Side-chain substitutions in a minibinder designed against chorismate mutase

The target is a bacterial chorismate mutase, the enzyme that converts chorismate to prephenate in aromatic amino acid biosynthesis. Its binding site is largely helical, with hydrophobic side chains bordered by charged and polar ones.

Target sequence: MPQETAPAGDAVPEDLWRLRRSIDNIDAALVHMLAERFRVTREVGVLKAVHRLPPVDVSREEAQVAKLRGMADRAGLDADFAEDFIRRVMAEVVRQHGEIAAERRGS

Starting binder, 80 residues: SSLSEYEESKKLAAFFMEALEELVNRGADVKIRPESVDKIEEGLEKGFADNEELREKARKVIRAVRENNEEFDRRERARQ

Modelled complex:
Amino acid sequence: MPQETAPAGDAVPEDLWRLRRSIDNIDAALVHMLAERFRVTREVGVLKAVHRLPPVDVSREEAQVAKLRGMADRAGLDADFAEDFIRRVMAEVVRQHGEIAAERRGS
Amino acid sequence: SSLSEYEESKKLAAFFMEALEELVNRGADVKIRPESVDKIEEGLEKGFADNEELREKARKVIRAVRENNEEFDRRERARQ
């Protein structure tokens, strides 16, 4: 991988742009991981619509939250934050599954 | 501050790596698209530029993900 160099003639201290660059690269990795998760859950949504299954499965969601809180603890991430984060992701998945079901019913 | 934001970003990335490792250790029946694996790897390597321990963990996790993808492909061929 090529290494980026500090900006020449600089308004930005070297340490600061290195932190910002690291954050940007971490963000790229996170976005791609989330995109893969949404791709897979969209496929699940299609299968649920085909089999006329409900968009929400509360017991599965609670089991996933418990597991993810454990992962957060091991990673040093605030578990309450991790729970809030994943519940927002799951809410968007449920919304998408409702849209997929409605599209198939309306056609 | 940028330093505080960076420290929290590292924790979030480590959390996602824990999730990837859990997936692989369970023998997941899902394949992660190879181009996505490449981009995740690049982001983690560059994002952890100042932390060799996290880079080594990222490499180990990425290797395991690729091995899981190969196992997934082998299982799919064996099914039919």

The binder's first helix runs from target Leu19 and Ile26 across Leu30 and Met33 to Met71. A loop then passes target Glu36 and Val40, and the second helix returns along His32, Ala29 and Asn25. All structures here are models, and the effects on binding are computed estimates that no experiment has tested. Each candidate carries substitutions in the binder and is compared with the working design, the best one up to that point.

Phe15Ile is predicted to impair binding. The phenylalanine, in the first helix, lies among target Leu68, Met71, Ala72, Leu77 and Ala82. Isoleucine gains Ala75 but no longer reaches Ala82, and binder Glu22 loses target Met71. A new hydrogen bond from binder Lys11 to the backbone of target Gly76 does not compensate, suggesting that this hydrophobic recess suits the longer aromatic side chain.

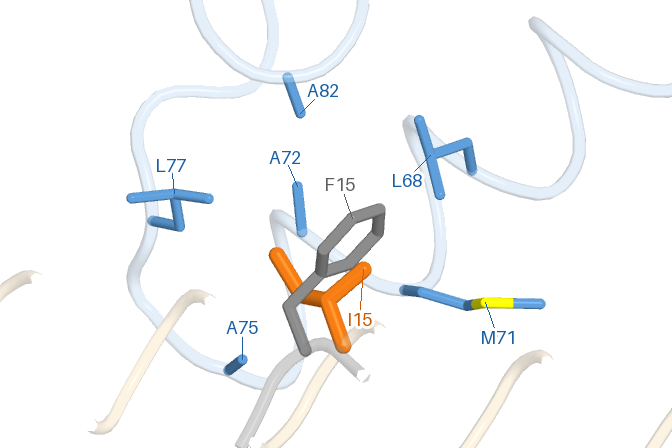
Phe15Ile beside target Leu68, Met71, Leu77 and Ala82, with the old side chain in gray, the new one in orange and target residues in blue. Only one of the repeated predictions is pictured each time, with dashes for its possible hydrogen bonds; only those that persist from model to model count as bonds in the text.

Phe16Leu + Gly43Lys is superior by the score and becomes the working design. Leucine retains target Leu30, Met33 and Leu34 while giving up Phe85. In the second helix, where glycine only grazed the target, lysine lies along target Asn25, Ala28 and Ala29 and hydrogen-bonds to Asn25. This added coverage is a plausible source of the gain, although the two substitutions are not separated.

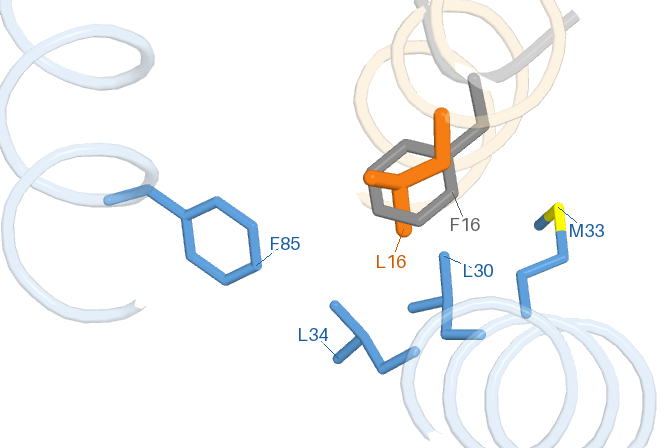
Phe16Leu with target Leu30, Met33, Leu34 and Phe85.

Lys43Arg leaves predicted binding essentially unchanged. Arginine reproduces both the hydrogen bond to target Asn25 and the packing along Ala28 and Ala29, and binder Leu23 picks up target Val40. Either long side chain with a donor at its tip appears adequate, and lysine stays.

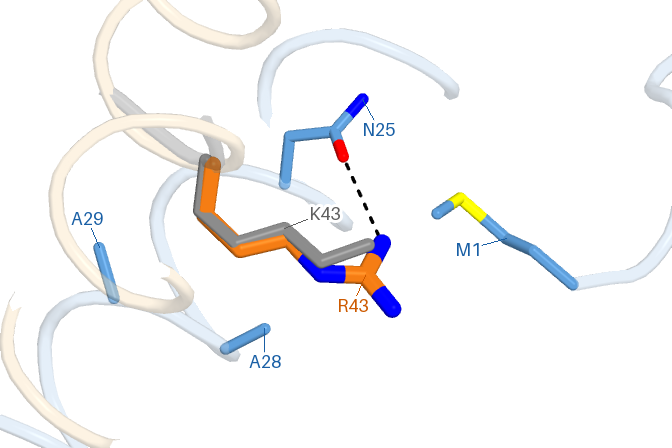
Lys43Arg with target Asn25, Ala28 and Ala29.

Glu5Lys + Arg33Pro underperforms by a wide margin in silico. Lysine retains little of the glutamate's contact with target Ile23, and binder Leu16 loses target Leu34. In the loop, proline still meets target Arg39 and removes a like-charge pairing with it, but forfeits the packing and salt bridge with target Glu36. That loss, or proline's constraint on the backbone, may be responsible, though the charge reversal at position 5 could also contribute.

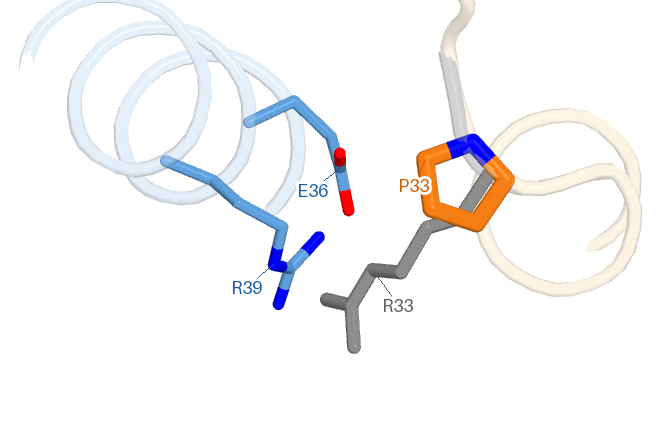
Arg33Pro with target Glu36 and Arg39.

Val30Phe is predicted to improve binding and is carried forward. From the loop, valine reaches only target Val40, whereas the ring extends over Glu43, Val44 and Leu47 as well. Binder Leu23 also comes against target Val40. The gain most likely reflects burial of a hydrophobic patch that valine is too short to cover.

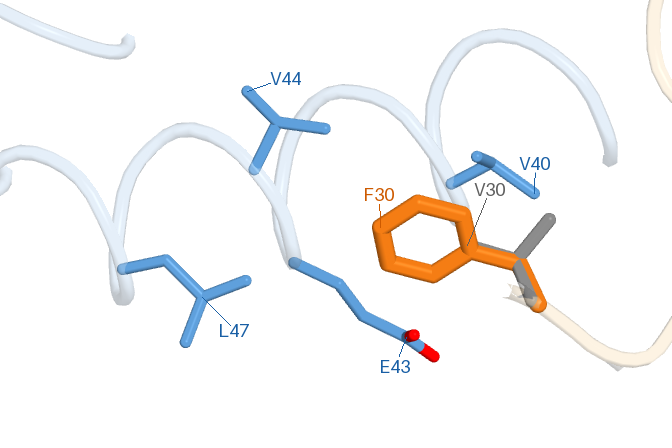
Val30Phe with target Val40, Glu43, Val44 and Leu47.

Ser2Gly + Phe30Met is inferior by the score. Position 2 is marginal to the interface with either residue, while methionine keeps target Val40 and Glu43 but falls short of Val44 and Leu47. Uncovering that patch is the likelier cause, although glycine may also loosen the start of the helix.

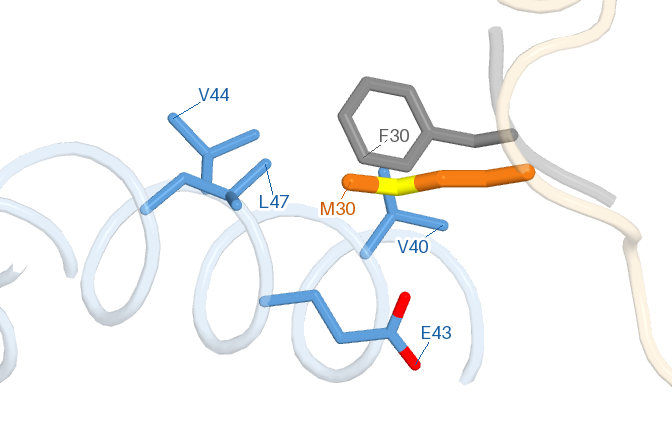
Phe30Met with target Val40, Glu43, Val44 and Leu47.

Leu3Lys + Gly47Tyr is predicted to impair binding severely. The candidate cannot be placed reliably on the target, so its contacts are unknown. In the working design, Leu3 rests on target Leu19, and Gly47 in the second helix lies just off target Ser22, Asn25 and Ile26. A charge at the first position or a bulky ring at the second could be disruptive.

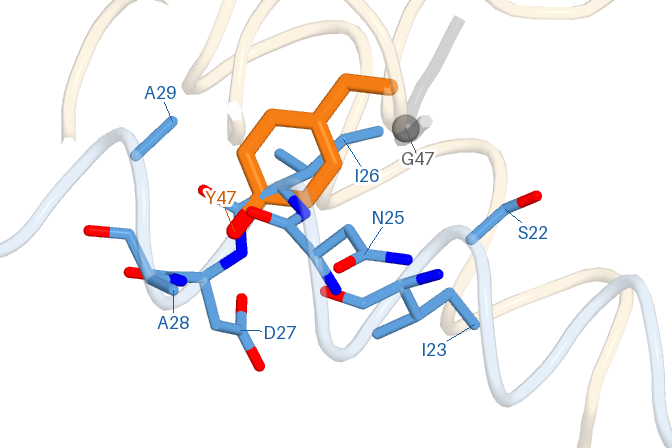
Gly47Tyr laid onto the earlier design's pose, with target Ser22, Asn25, Ile26 and Ala29.

Ser9Ala + Ala19Leu outperforms the working design in silico and replaces it. Alanine keeps the serine's contact with target Ile26 and generally favors a helix. Further along the first helix, Leu19 settles against target Leu68 and Met71, which the shorter alanine scarcely reached, and binder Leu16 now meets target Phe85. Fuller hydrophobic packing probably helps, but neither substitution is tested alone.

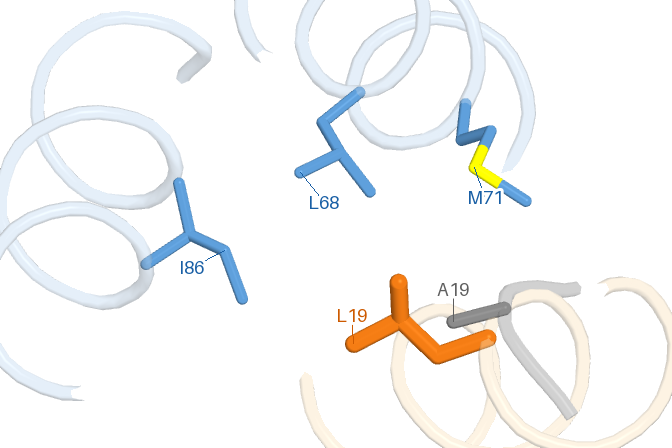
Ala19Leu with target Leu68, Met71 and Ile86.

Ile32Trp + Phe48Trp is far inferior by the score. Each tryptophan keeps its predecessor's partner, target Glu36 for loop position 32 and target Ile26 for position 48. Binder Ser2 gains a hydrogen bond to target Arg20, while binder Glu5 loses target Ile23. These modest shifts do not explain so large a decline, though the extra bulk may be hard to accommodate.

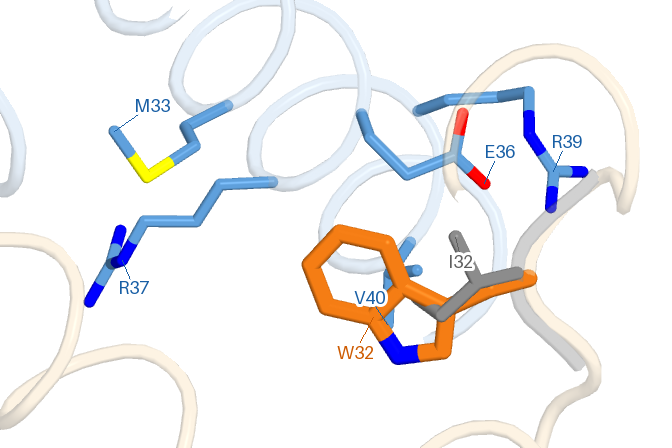
Ile32Trp with target Met33, Glu36, Arg37, Arg39 and Val40.

Leu3Ile + Leu44Arg underperforms heavily in silico. No dependable binding arrangement emerges. The original leucines cover target Leu19 and Ala29, respectively. Since isoleucine is a conservative replacement, the long, charged arginine facing the small, nonpolar Ala29 is the stronger suspect, but a requirement for leucine at position 3 is not excluded.

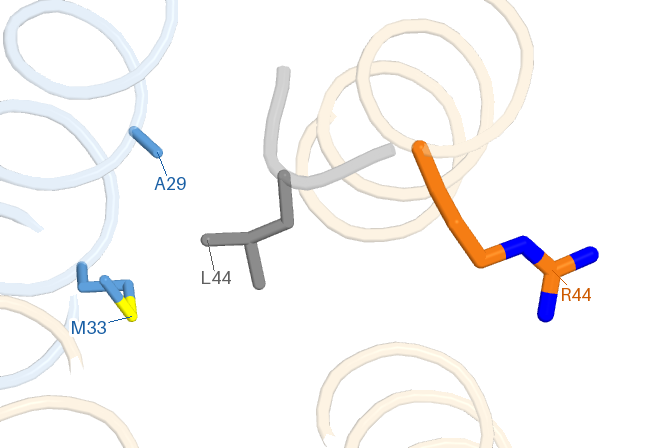
Leu44Arg laid onto the earlier design's pose, with target Ala29 and Met33.

Glu18Ile + Gly47Gln is predicted to impair binding greatly. Again the binder's position is uncertain. Isoleucine cannot form the salt bridge that Glu18 makes with target Arg74 while resting on Met71, and glutamine adds volume close to the target helix. Both replacements of Gly47 accompany a loss of reliable docking, which hints at limited room there, although each comes with another substitution.

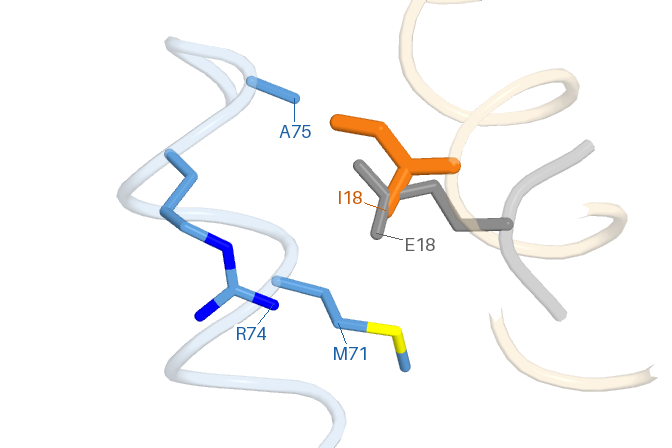
Glu18Ile with target Met71, Arg74 and Ala75.

With Phe48Val, the candidate is inferior by the score. Both side chains touch target Ile26 from the second helix, so the partners alone do not account for the difference. The smaller, β-branched valine may bury less surface or support the helix less well.

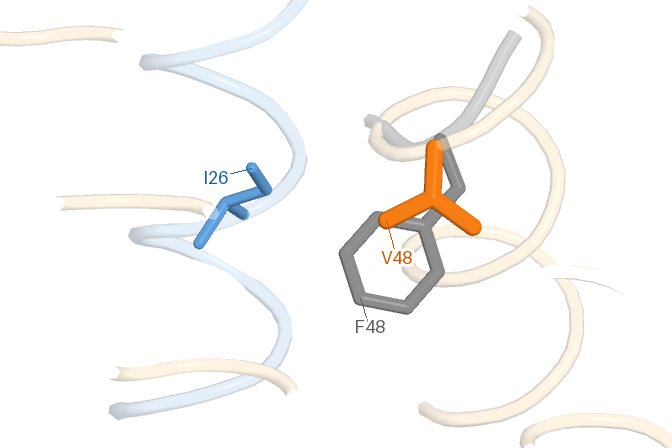
Phe48Val with target Ile26.

Leu16Tyr underperforms in silico. Tyrosine keeps target Leu30, Met33 and Phe85 and adds Leu34, but neighboring binder Met17 loses target Met33. The ring may crowd its surroundings, and its hydroxyl is probably costly to bury among nonpolar residues. Reaching further across the target is evidently not sufficient.

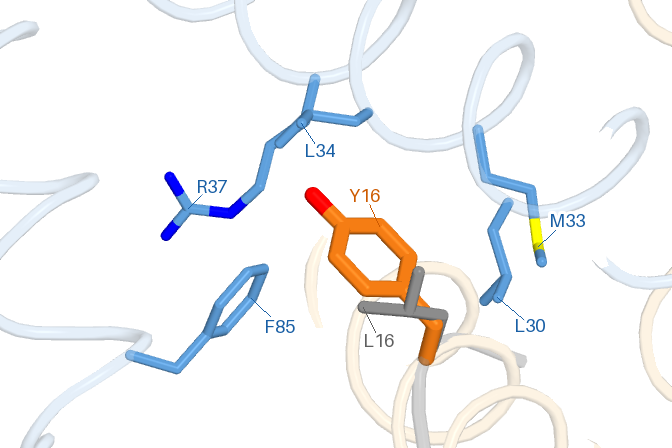
Leu16Tyr with target Leu30, Met33, Leu34, Arg37 and Phe85.

Lys11Ile is predicted to impair binding sharply. Isoleucine meets the same target loop residues as lysine, Gly76 and Leu77, and binder Glu5 loses target Ile23. The contacts leave the size of the effect unexplained. One possibility is that a flexible, polar-tipped side chain suits the loop's backbone better than a branched hydrophobic one.

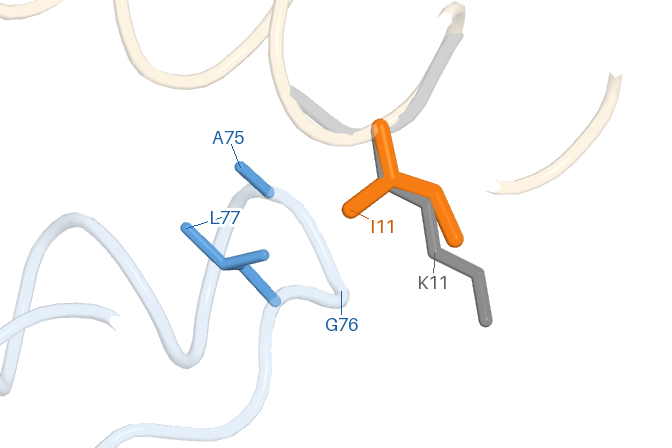
Lys11Ile with target Ala75, Gly76 and Leu77.

Ser2Ala + Lys10Ala performs on a par with the working design in silico and is not adopted. Ala2 makes a contact with target Leu19, and position 10 only brushes target Ile26 with either side chain. Both positions appear peripheral.

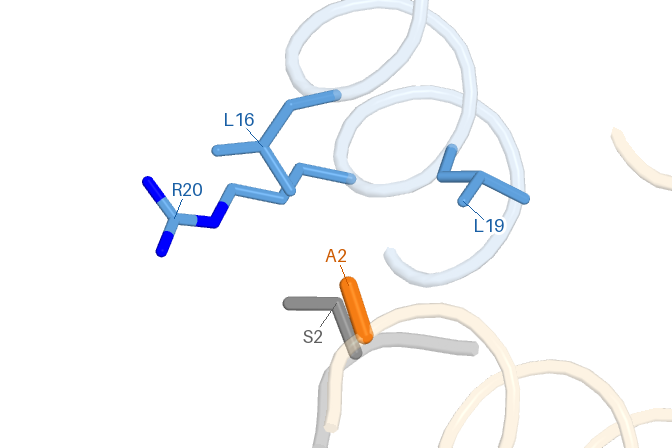
Ser2Ala with target Leu16, Leu19 and Arg20.

Leu12Val is equivalent by the score, so leucine remains. Valine preserves the contact from the first helix to target Leu30, suggesting that a somewhat smaller aliphatic side chain suffices here.

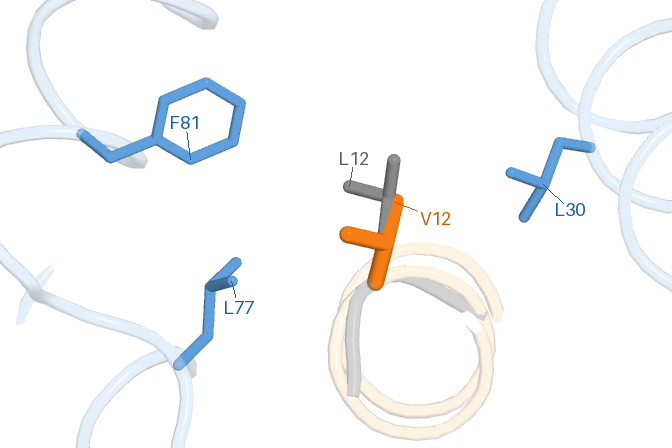
Leu12Val with target Leu30, Leu77 and Phe81.

Leu19Phe is predicted to impair binding. The ring keeps target Leu68 and reaches Arg37 and Ile86, but abandons Met71, while binder Met17 loses target Met33. Phenylalanine seems to need a different orientation in a space that leucine already fits.

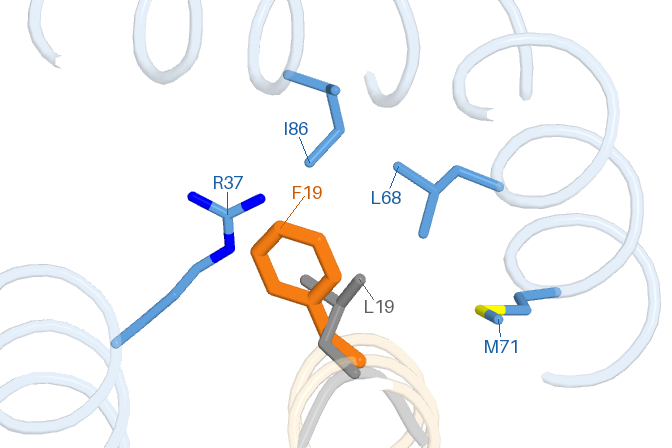
Leu19Phe with target Arg37, Leu68, Met71 and Ile86.

Leu20Met makes no appreciable difference to predicted binding and is not retained. Both residues lie against target Met33 from the first helix, consistent with their similar size and hydrophobicity.

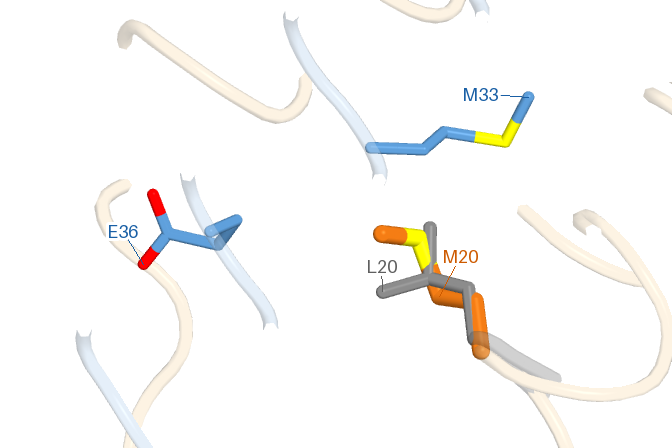
Leu20Met with target Met33 and Glu36.

Glu18Asp matches the working design in silico, and glutamate is kept. The shorter aspartate loses the salt bridge to target Arg74 and most of the contact with Met71. The bridge therefore seems dispensable, at least while the negative charge remains. This shifts suspicion for the earlier Glu18Ile + Gly47Gln result toward position 47, without clearing isoleucine.

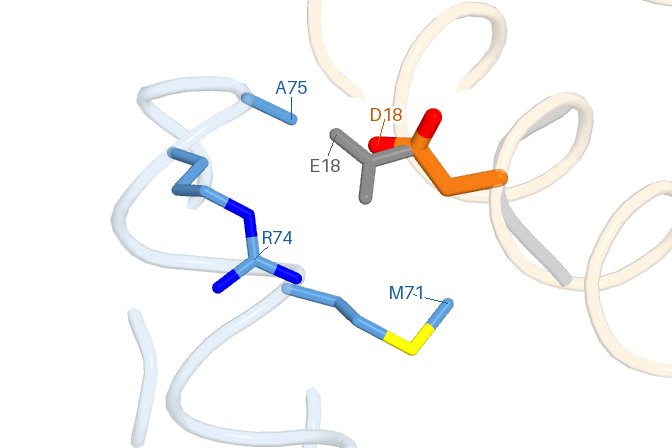
Glu18Asp with target Met71, Arg74 and Ala75.

The best design overall carries Ser9Ala + Phe16Leu + Ala19Leu + Val30Phe + Gly43Lys. It is far superior to the starting binder by the score, and its interface is modeled with confidence.

Final binder: SSLSEYEEAKKLAAFLMELLEELVNRGADFKIRPESVDKIEEKLEKGFADNEELREKARKVIRAVRENNEEFDRRERARQ

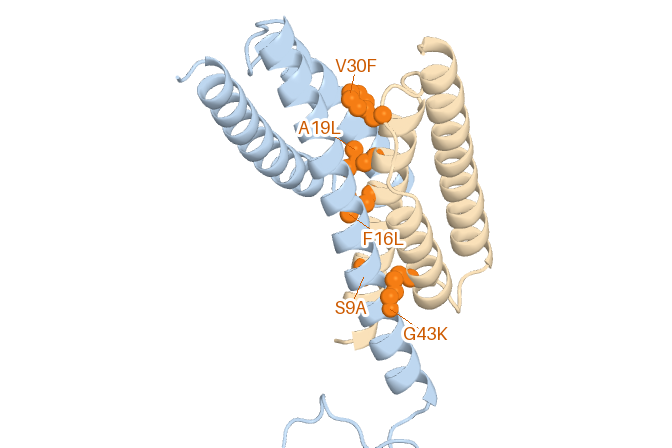
The final complex, with the target in pale blue, the binder in pale orange and side chains that differ from the start as orange spheres.

The predictions favor hydrophobic side chains matched in size to each part of this target. Binder positions 15 and 30 do best with phenylalanine, the first in the recess between target Leu68, Leu77 and Ala82, the second across target Val40, Val44 and Leu47. Phenylalanine is also preferred to valine at position 48, against target Ile26. Leucine suits position 16, beside target Leu30 and Met33, and position 19, beside target Leu68 and Met71, where tyrosine and phenylalanine, respectively, fare worse. Positions 12 and 20 tolerate conservative hydrophobic exchanges.

Among polar residues, the models favor lysine or arginine at binder position 43 to reach target Asn25, and lysine over isoleucine at position 11 beside the target loop. Binder Arg33 paired with target Glu36 appears worth keeping, whereas the salt bridge from position 18 appears optional. On the less certain evidence of paired substitutions, the predictions argue against proline at binder position 33, lysine at 3 or 5, arginine at 44, tryptophan at 32 or 48, and large side chains in place of Gly47.